# Mutating a minibinder against a YjcQ family protein

Exposed β-strands pose an awkward chemical problem. Their backbone groups and polar side chains are already comfortable in water, so a binder has to replace the hydrogen bonds it displaces while finding enough nonpolar surface to bury. The site here, on a YjcQ family protein from Eubacteriales, combined such strands with neighbouring loops and a helix. All structures and binding outcomes below were computed, not measured.

Target sequence, possibly one domain of the protein: MFKSTKEFDSAMKDILVQIRDGIAVNSLSSSIDEGDFNAALAECVDRRYLSGLSYQRTMDGKPHFSLTDVRVTYSGLTFIESH

Starting 94-residue minibinder: SPAAEAEALAKGMAVILEIIPFVAEEAAKALRGVPDKKEREAEAKKILENNATQYSNSLMKEKEKEGGMPFEKKADLYAYLMTKMRAILAELLA

In silico complex, binder last:
Amino acid sequence: MFKSTKEFDSAMKDILVQIRDGIAVNSLSSSIDEGDFNAALAECVDRRYLSGLSYQRTMDGKPHFSLTDVRVTYSGLTFIESH
Amino acid sequence: SPAAEAEALAKGMAVILEIIPFVAEEAAKALRGVPDKKEREAEAKKILENNATQYSNSLMKEKEKEGGMPFEKKADLYAYLMTKMRAILAELLA
């Protein structure tokens, strides 16, 4: 669980930077807990920082992601620049 | 217990069955914008293979921690996902 909004923003920025730089979502590296990573990824989708990626929560409550053509959006780039 | 194990397997299968149509539906949305049949087929293959790889890896990893995986081998889960997702996608694009 993230301890601060700064920690959460940092996780989102790290995800967006890697995708911008051409790293496939399946190959993203992270030092944080898998649940926290998935929460940050889902938030990037909810905030529309990413396109070509969607998720749904299955009956177990976990987000499961569908990838079609994942790209960082203009607002995602703005987020990277301002955080 | 056998009852708890059976419930876990049923829940694991239910999650897999929820994922399959979701992936196929999202793929169909992306592919409807691709008019060339050869390009559409190539893109469909790419989308489904990427998602089947992701899910076979992630769900088998969850099995090691939580149990409840109805497939013993990752390859069997992958093949099941590909078969079912491909069938639904074909119907959605028909």
């Amino acid at each position: 669980m993230f301890k601060s909004t700064k920690e959460f923003d940092s996780a989102m920025k790290d995800i967006l930077v890697q995708i911008r730089d051409g790293i496939a979502v399946n190959s993203l590296s992270s030092s944080i807990d898998e649940g926290d990573f998935n929460a940050a990824l889902a938030e990037c989708v909810d905030r529309r920082y990413l396109s070509g990626l969607s998720y749904q929560r299955t009956m177990d409550g976990k987000p499961h992601f569908s990838l079609t053509d994942v790209r960082v959006t203009y607002s995602g780039l703005t987020f990277i620049e301002s955080h | 217990s056998p009852a708890a194990e059976a419930e876990a397997l049923a829940k694991g299968m239910a999650v897999i069955l929820e994922i399959i149509p979701f992936v196929a539906e999202e793929a169909a949305k992306a592919l409807r914008g691709v008019p060339d049949k050869k390009e559409r087929e190539a893109e469909a293959k790419k989308i489904l293979e990427n998602n089947a790889t992701q899910y076979s890896n992630s769900l088998m990893k969850e099995k090691e921690k939580e149990g409840g995986m109805p497939f013993e081998k990752k390859a069997d889960l992958y093949a099941y996902l590909m078969t079912k997702m491909r069938a639904i996608l074909a119907e959605l694009l028909a």

The binder presented two helices. From helix 1, V15, E18, I19, F22 and E26 met the target's strands, and A30 reached its loop residue T68. From helix 2, N51, Q54 and Y55 hydrogen-bonded to the target backbone, while E62 and E66 paired with target K62.

Each round modified the best design so far and was compared with it. Mutations always refer to the binder and were carried forward only where stated.

## Round 1: E18K

E18K was predicted to weaken binding. In helix 1, the glutamate had lain against target T58 and M59, with hydrogen bonds involving target Q56 and the M59 backbone. Lysine reverses the charge and cannot accept hydrogen bonds through its side chain, which may have mattered, but the variant could not be placed reliably.

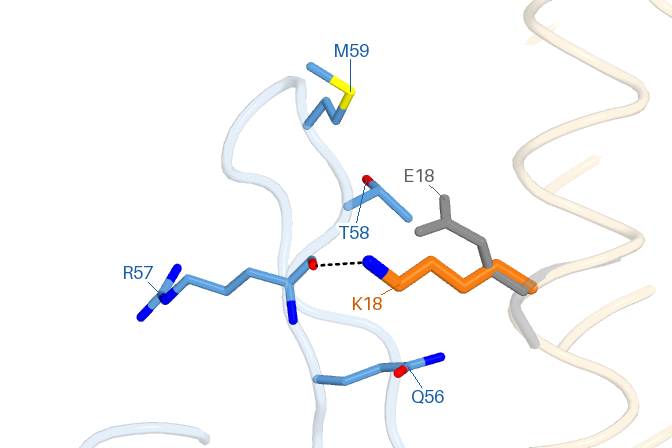
E18K beside target Q56, T58 and M59, with the old side chain gray, the new one orange and target residues blue. Dashes in these pictures mark polar contacts in a single prediction; the discussion ignores those that don't recur across predictions.

## Round 2: F22M

With F22M, predicted binding weakened sharply. The helix 1 phenylalanine had covered target strand residues S54, Y55, Q56 and S66. No dependable binding geometry emerged with methionine, suggesting that a flexible hydrophobic chain was a poor substitute for a flat ring.

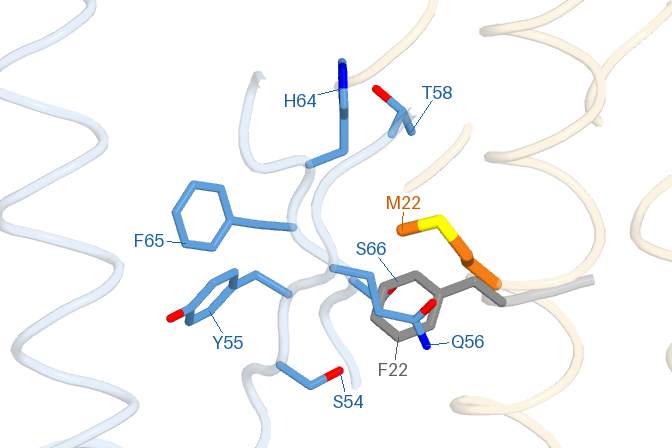
F22M with target S54, Y55, Q56 and S66.

## Round 3: N50Y

N50Y, in helix 2, was predicted to weaken binding. Asparagine and tyrosine both merely grazed target N26, so the ring added little. Binder E62 drew against target K62, but binder Q54 lost its hydrogen bond to the target F65 backbone. These small shifts did not clearly explain the result.

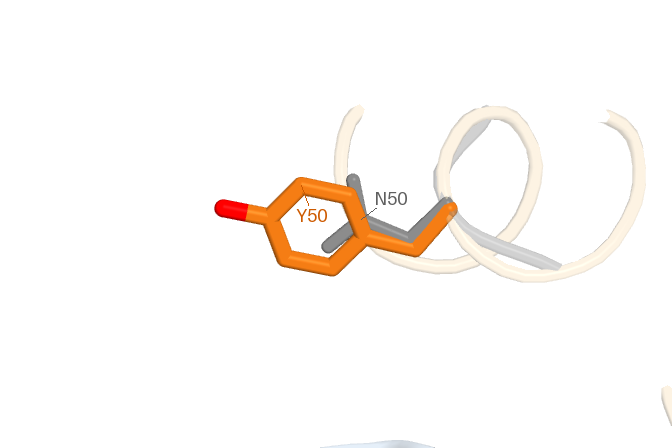
N50Y, with no target residue close enough to be drawn.

## Round 4: I19L/N51Y

Together, I19L/N51Y greatly weakened predicted binding. I19 in helix 1 had rested against target H64, and N51 in helix 2 had hydrogen-bonded to the target L67 backbone. The variant's placement was uncertain. Leucine's different branching or the replacement of a compact amide by a bulky ring could have been responsible.

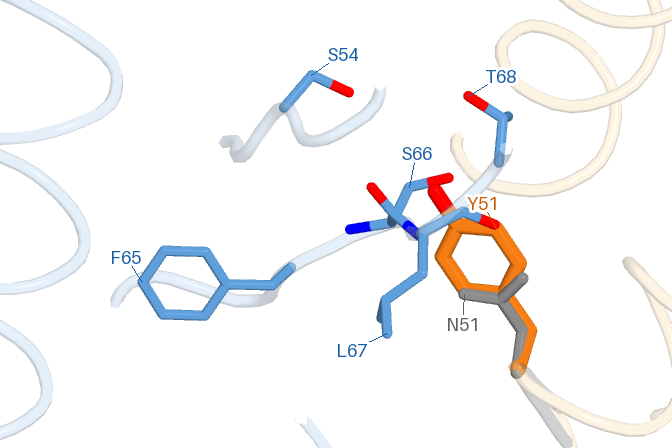
N51Y laid onto the earlier design's pose, near target F65, S66, L67 and T68.

## Round 5: E18W

E18W was predicted to weaken binding severely. The model gave no trustworthy arrangement, so tryptophan's contacts were unknown. Its large indole may have fitted poorly where glutamate had hydrogen-bonded to the target's M59 backbone.

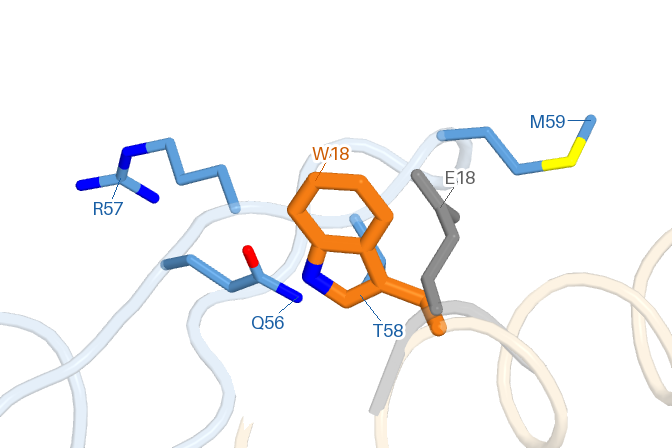
E18W laid onto the earlier design's pose, beside target Q56, T58 and M59.

## Round 6: E66W

Predicted binding weakened with E66W. This helix 2 glutamate had formed a salt bridge with target K62, which tryptophan only brushed. Binder E62 also ended up near the like-charged target E34. Losing an attraction and adding a repulsion plausibly accounted for the decline.

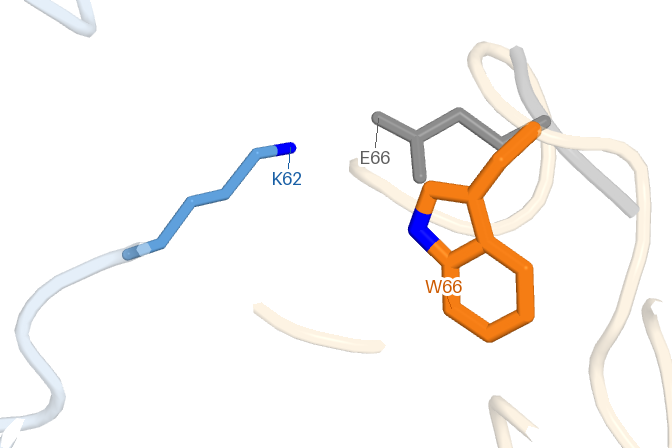
E66W beside target K62.

## Round 7: E18T

E18T also weakened predicted binding. Threonine kept contact with target T58 but lost the hydrogen bonds to Q56 and M59, probably for lack of reach. Binder V15 and E62 moved away from target D60, easing a charge repulsion, and binder N51 settled against target L67, but these shifts apparently did not compensate.

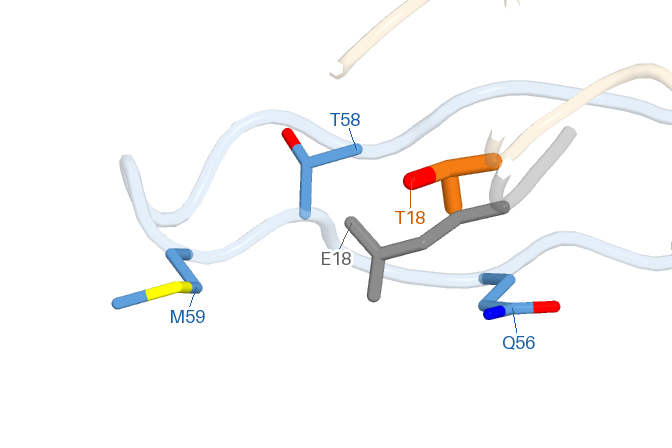
E18T with target Q56, T58 and M59.

## Round 8: F22N/E66Q

The pair F22N/E66Q was predicted to weaken binding greatly, and left no credible bound structure. It removed both the ring covering the target strands and one of the charges paired with target K62. Either loss could have contributed.

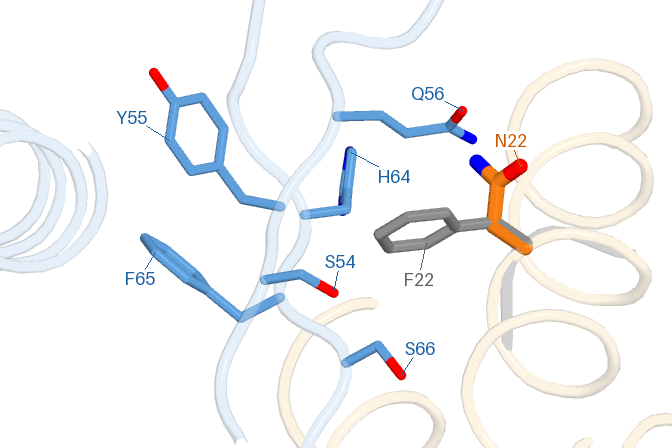
F22N laid onto the earlier design's pose, near target S54, Y55, Q56 and S66.

## Round 9: Y55H

Y55H was predicted to strengthen binding greatly and was carried forward. Like the tyrosine in helix 2, histidine lay against target H64 and hydrogen-bonded to the F65 backbone, although it no longer nestled against F65.

Elsewhere, binder V15 gained contact with target H64, N51 with target L67, and E62 with target K62, while binder Q54 lost its bond to the F65 backbone. The smaller ring may have let both helices seat more closely while preserving its own hydrogen bond.

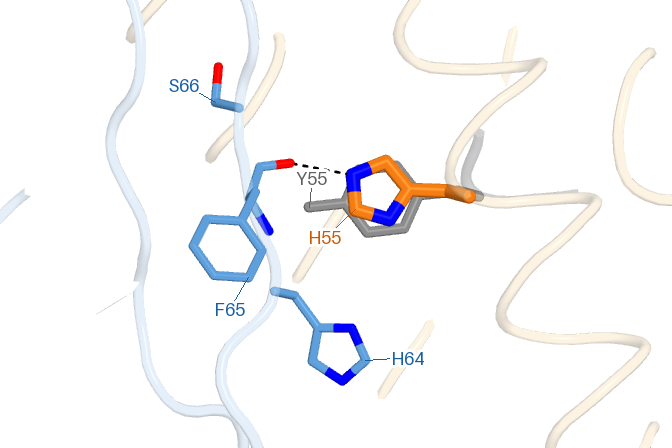
Y55H with target H64, F65 and S66.

## Round 10: E18N

Against the new best design so far, E18N weakened predicted binding. Asparagine retained the backbone hydrogen bond with target Q56 but lost contact with T58 and M59, and binder V15 left target D60. Like threonine, it seemed too short to span this patch.

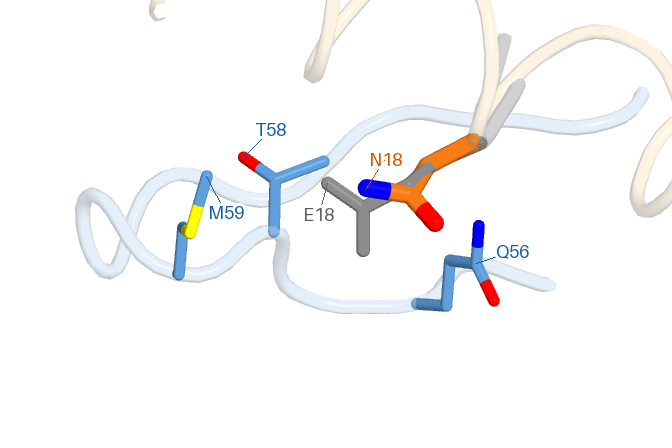
E18N with target Q56, T58 and M59.

## Round 11: E26P/K61Y

E26P/K61Y brought a large predicted weakening of binding. E26 had hydrogen-bonded to target S54 and touched S66, whereas proline only skimmed them. In helix 2, tyrosine leaned on target E34, which lysine had hardly reached. Binder F22 gained contacts with target F65 and S66, but binder E18 lost its bond to target Q56. Proline's tendency to disrupt helices made it a suspect, though neither mutation was tested alone.

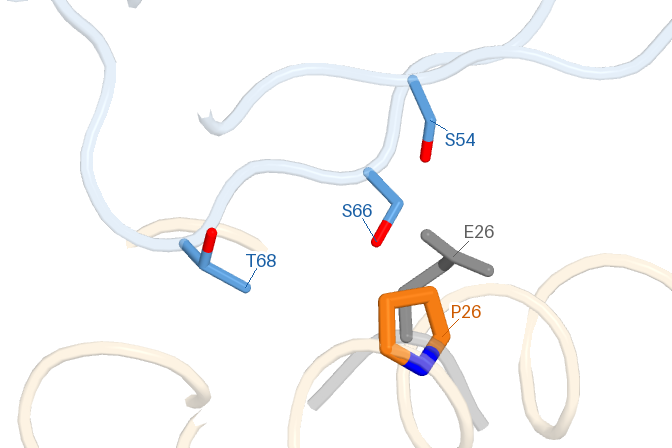
E26P with target S54, S66 and T68.

## Round 12: F22E

F22E was predicted to weaken binding drastically, and the binder's position became uncertain. Glutamate offered none of the ring's flat surface, and burying its charge against the target's uncharged strand residues would probably have been costly.

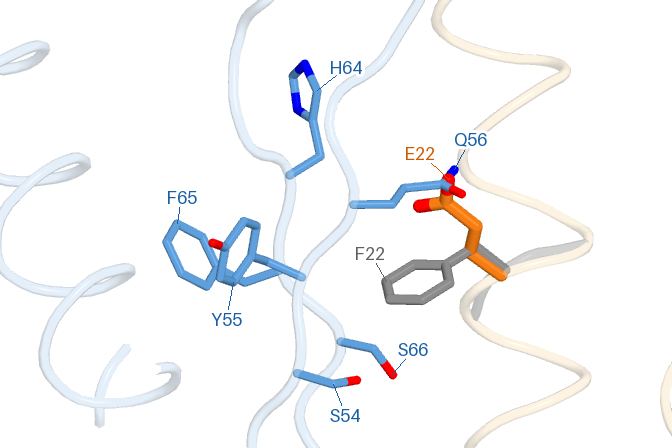
F22E laid onto the earlier design's pose, near target S54, Y55, Q56 and S66.

## Round 13: N51Q

Although conservative, N51Q greatly weakened predicted binding. Glutamine kept the hydrogen bond to the target L67 backbone but lost the close fit against that residue. Binder A30 and I47 parted from target T68, and V15 from target H64, while binder Q54 regained its bond to target F65. The extra methylene may have propped the interface open.

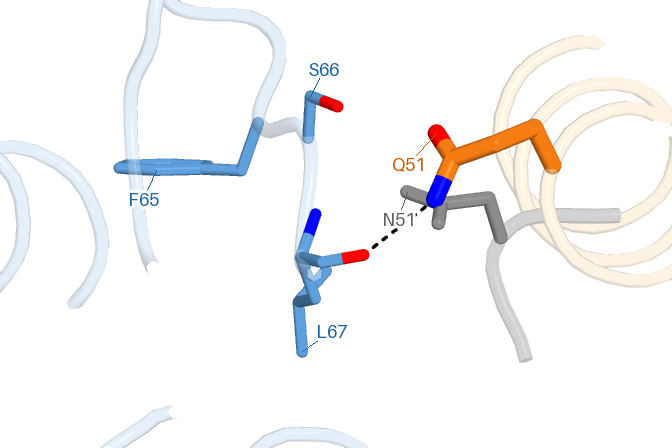
N51Q with target F65, S66 and L67.

## Round 14: A14T

A14T left predicted binding essentially unchanged and was not kept. In helix 1, threonine made firmer contact with target M59 than alanine had, and binder K65 gained a salt bridge with target E34. These additions may have been too peripheral to matter.

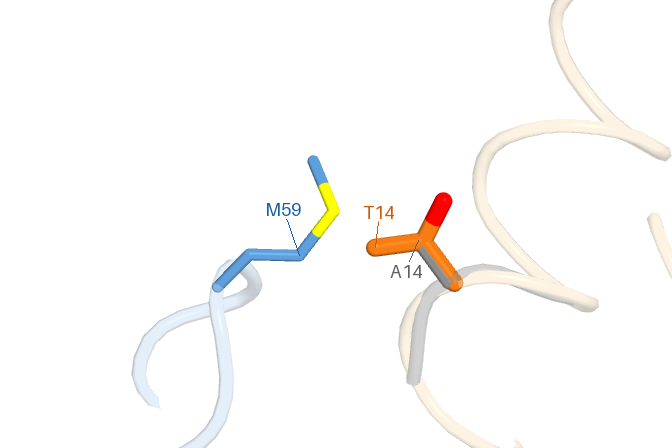
A14T beside target M59.

## Round 15: F22H

F22H was predicted to weaken binding. Histidine still covered target S54, Y55 and Q56, and it hydrogen-bonded to S66. Binder A14 and Q54 gained contacts, but binder E18 and E26 lost their hydrogen bonds to target Q56 and S54, respectively. Its milder penalty than methionine or glutamate suggested that ring shape mattered, with the larger, less polar phenylalanine fitting better.

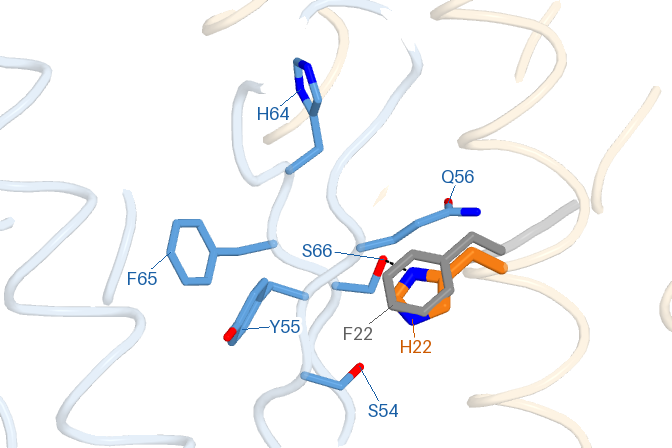
F22H with target S54, Y55, Q56 and S66.

## Round 16: I19Y

Predicted binding weakened with I19Y. Tyrosine preserved isoleucine's contact with target H64 and added a hydrogen bond to the F65 backbone, but binder H55 lost its own bond there. The two side chains seemingly competed for one partner.

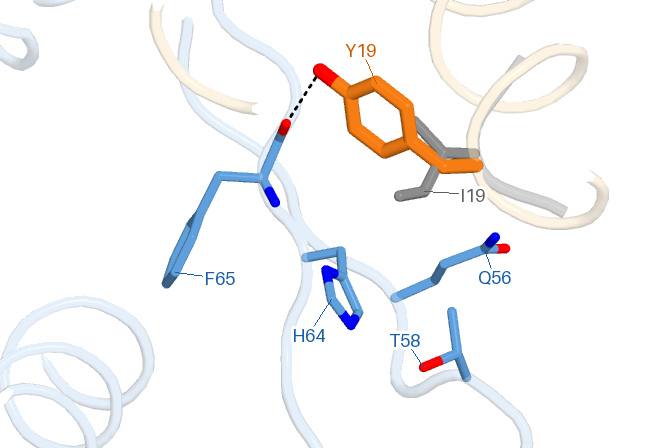
I19Y with target H64 and F65.

## Round 17: A30Y

A30Y strengthened predicted binding and joined Y55H in the best design so far. Alanine in helix 1 had touched only target T68, whereas tyrosine extended across T68 and D69. Covering more of this loop apparently outweighed a looser fit between binder E62 and target K62.

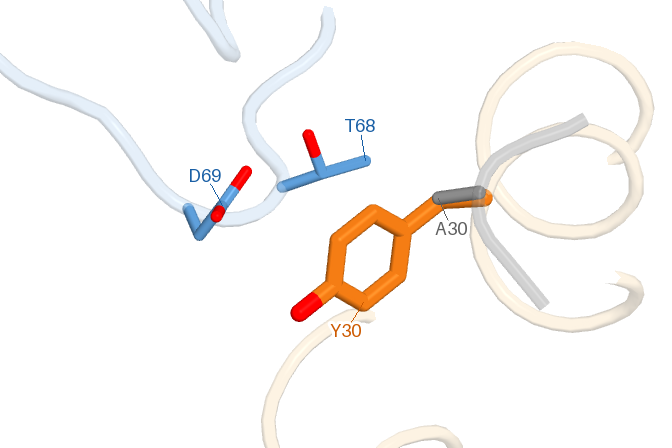
A30Y with target T68 and D69.

## Round 18: E18H/Q54F

E18H/Q54F was predicted to strengthen binding, and both mutations were carried forward. Histidine hydrogen-bonded to target Q56 and lay against Q56 and T58, giving up glutamate's contacts with M59. In helix 2, Q54 had only rested against target N26. Phenylalanine reached the hydrophobic target residues V25, F65 and L67, with a backbone hydrogen bond to N26.

Binder F22, V23 and T53 also gained contacts with target F65, S66 and N26, respectively, while binder V15 left target D60. Burying the hydrophobic patch was an appealing explanation, but this round could not separate the two mutations.

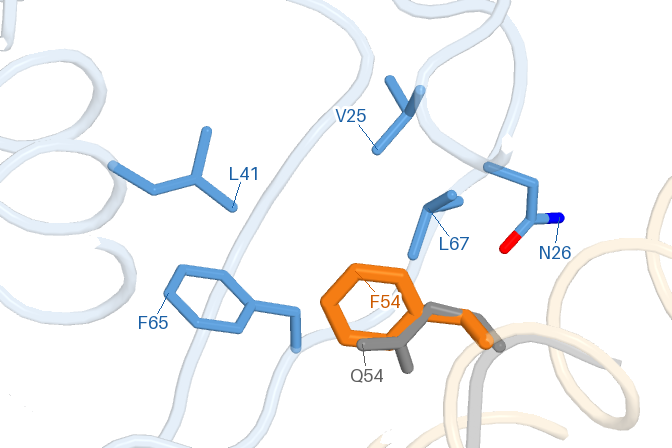
Q54F with target V25, N26, F65 and L67.

## Round 19: F54A

F54A weakened predicted binding. Alanine abandoned target V25 and F65 and scarcely reached N26 and L67. The new contacts of binder V23 and T53 disappeared, as did a salt bridge between binder K61 and target E34. Because H18 stayed in place, this supported a contribution from the F54 ring, while leaving histidine's own effect unresolved.

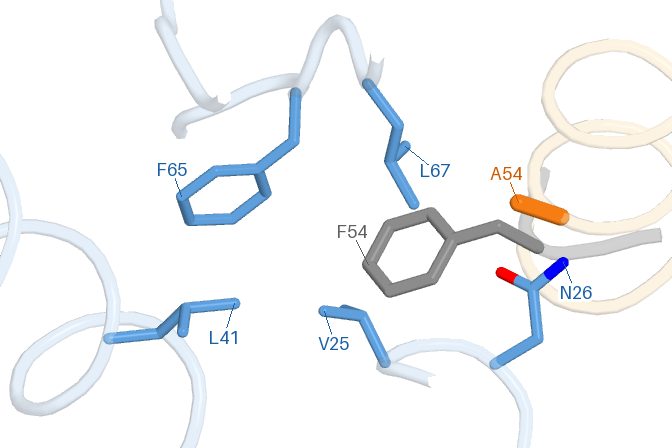
F54A with target V25, N26, F65 and L67.

## The final design

The best design overall carried E18H/A30Y/Q54F/Y55H. It was predicted to bind far more strongly than the starting design, with a confidently modelled interface.

Final sequence: SPAAEAEALAKGMAVILHIIPFVAEEAAKYLRGVPDKKEREAEAKKILENNATFHSNSLMKEKEKEGGMPFEKKADLYAYLMTKMRAILAELLA

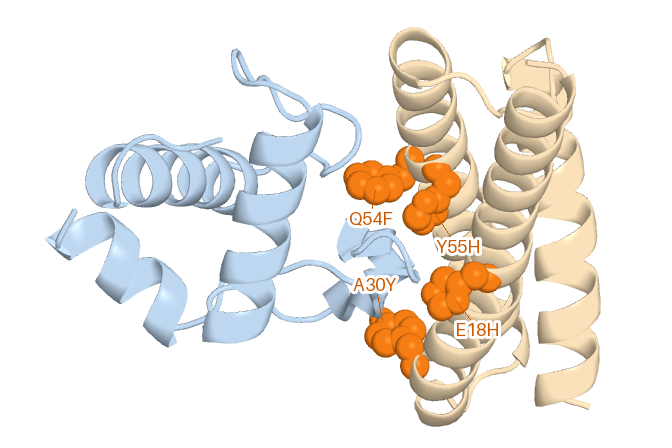
The final complex, with the target pale blue, the binder pale orange and side chains that differ from the start as orange spheres.

## What this target wants from a binder

The predictions favored rings in specific places: binder F22 across the target strands, F54 against target V25, F65 and L67, and Y30 over target T68 and D69. Toward the target backbone, they favored compact hydrogen-bonding side chains, with binder N51 at L67 and H55 at F65. Binder I19 suited the contact with target H64.

At binder position 18, glutamate fared better than lysine, tryptophan, threonine or asparagine, and histidine was seen only alongside changes at position 54. Around the rim, the favored design kept binder E26 bonded to target S54 and paired opposite charges: binder E62 and E66 with target K62, binder K61 with target E34, and binder K65 with target D33.

The predictions argued against replacing binder F22, lengthening N51, competing with H55 for its backbone partner, or trading E66's salt bridge for bulk. Proline within helix 1 was suspect, though never isolated. Overall, they favored side chains that added coverage while leaving the surrounding interface closely seated.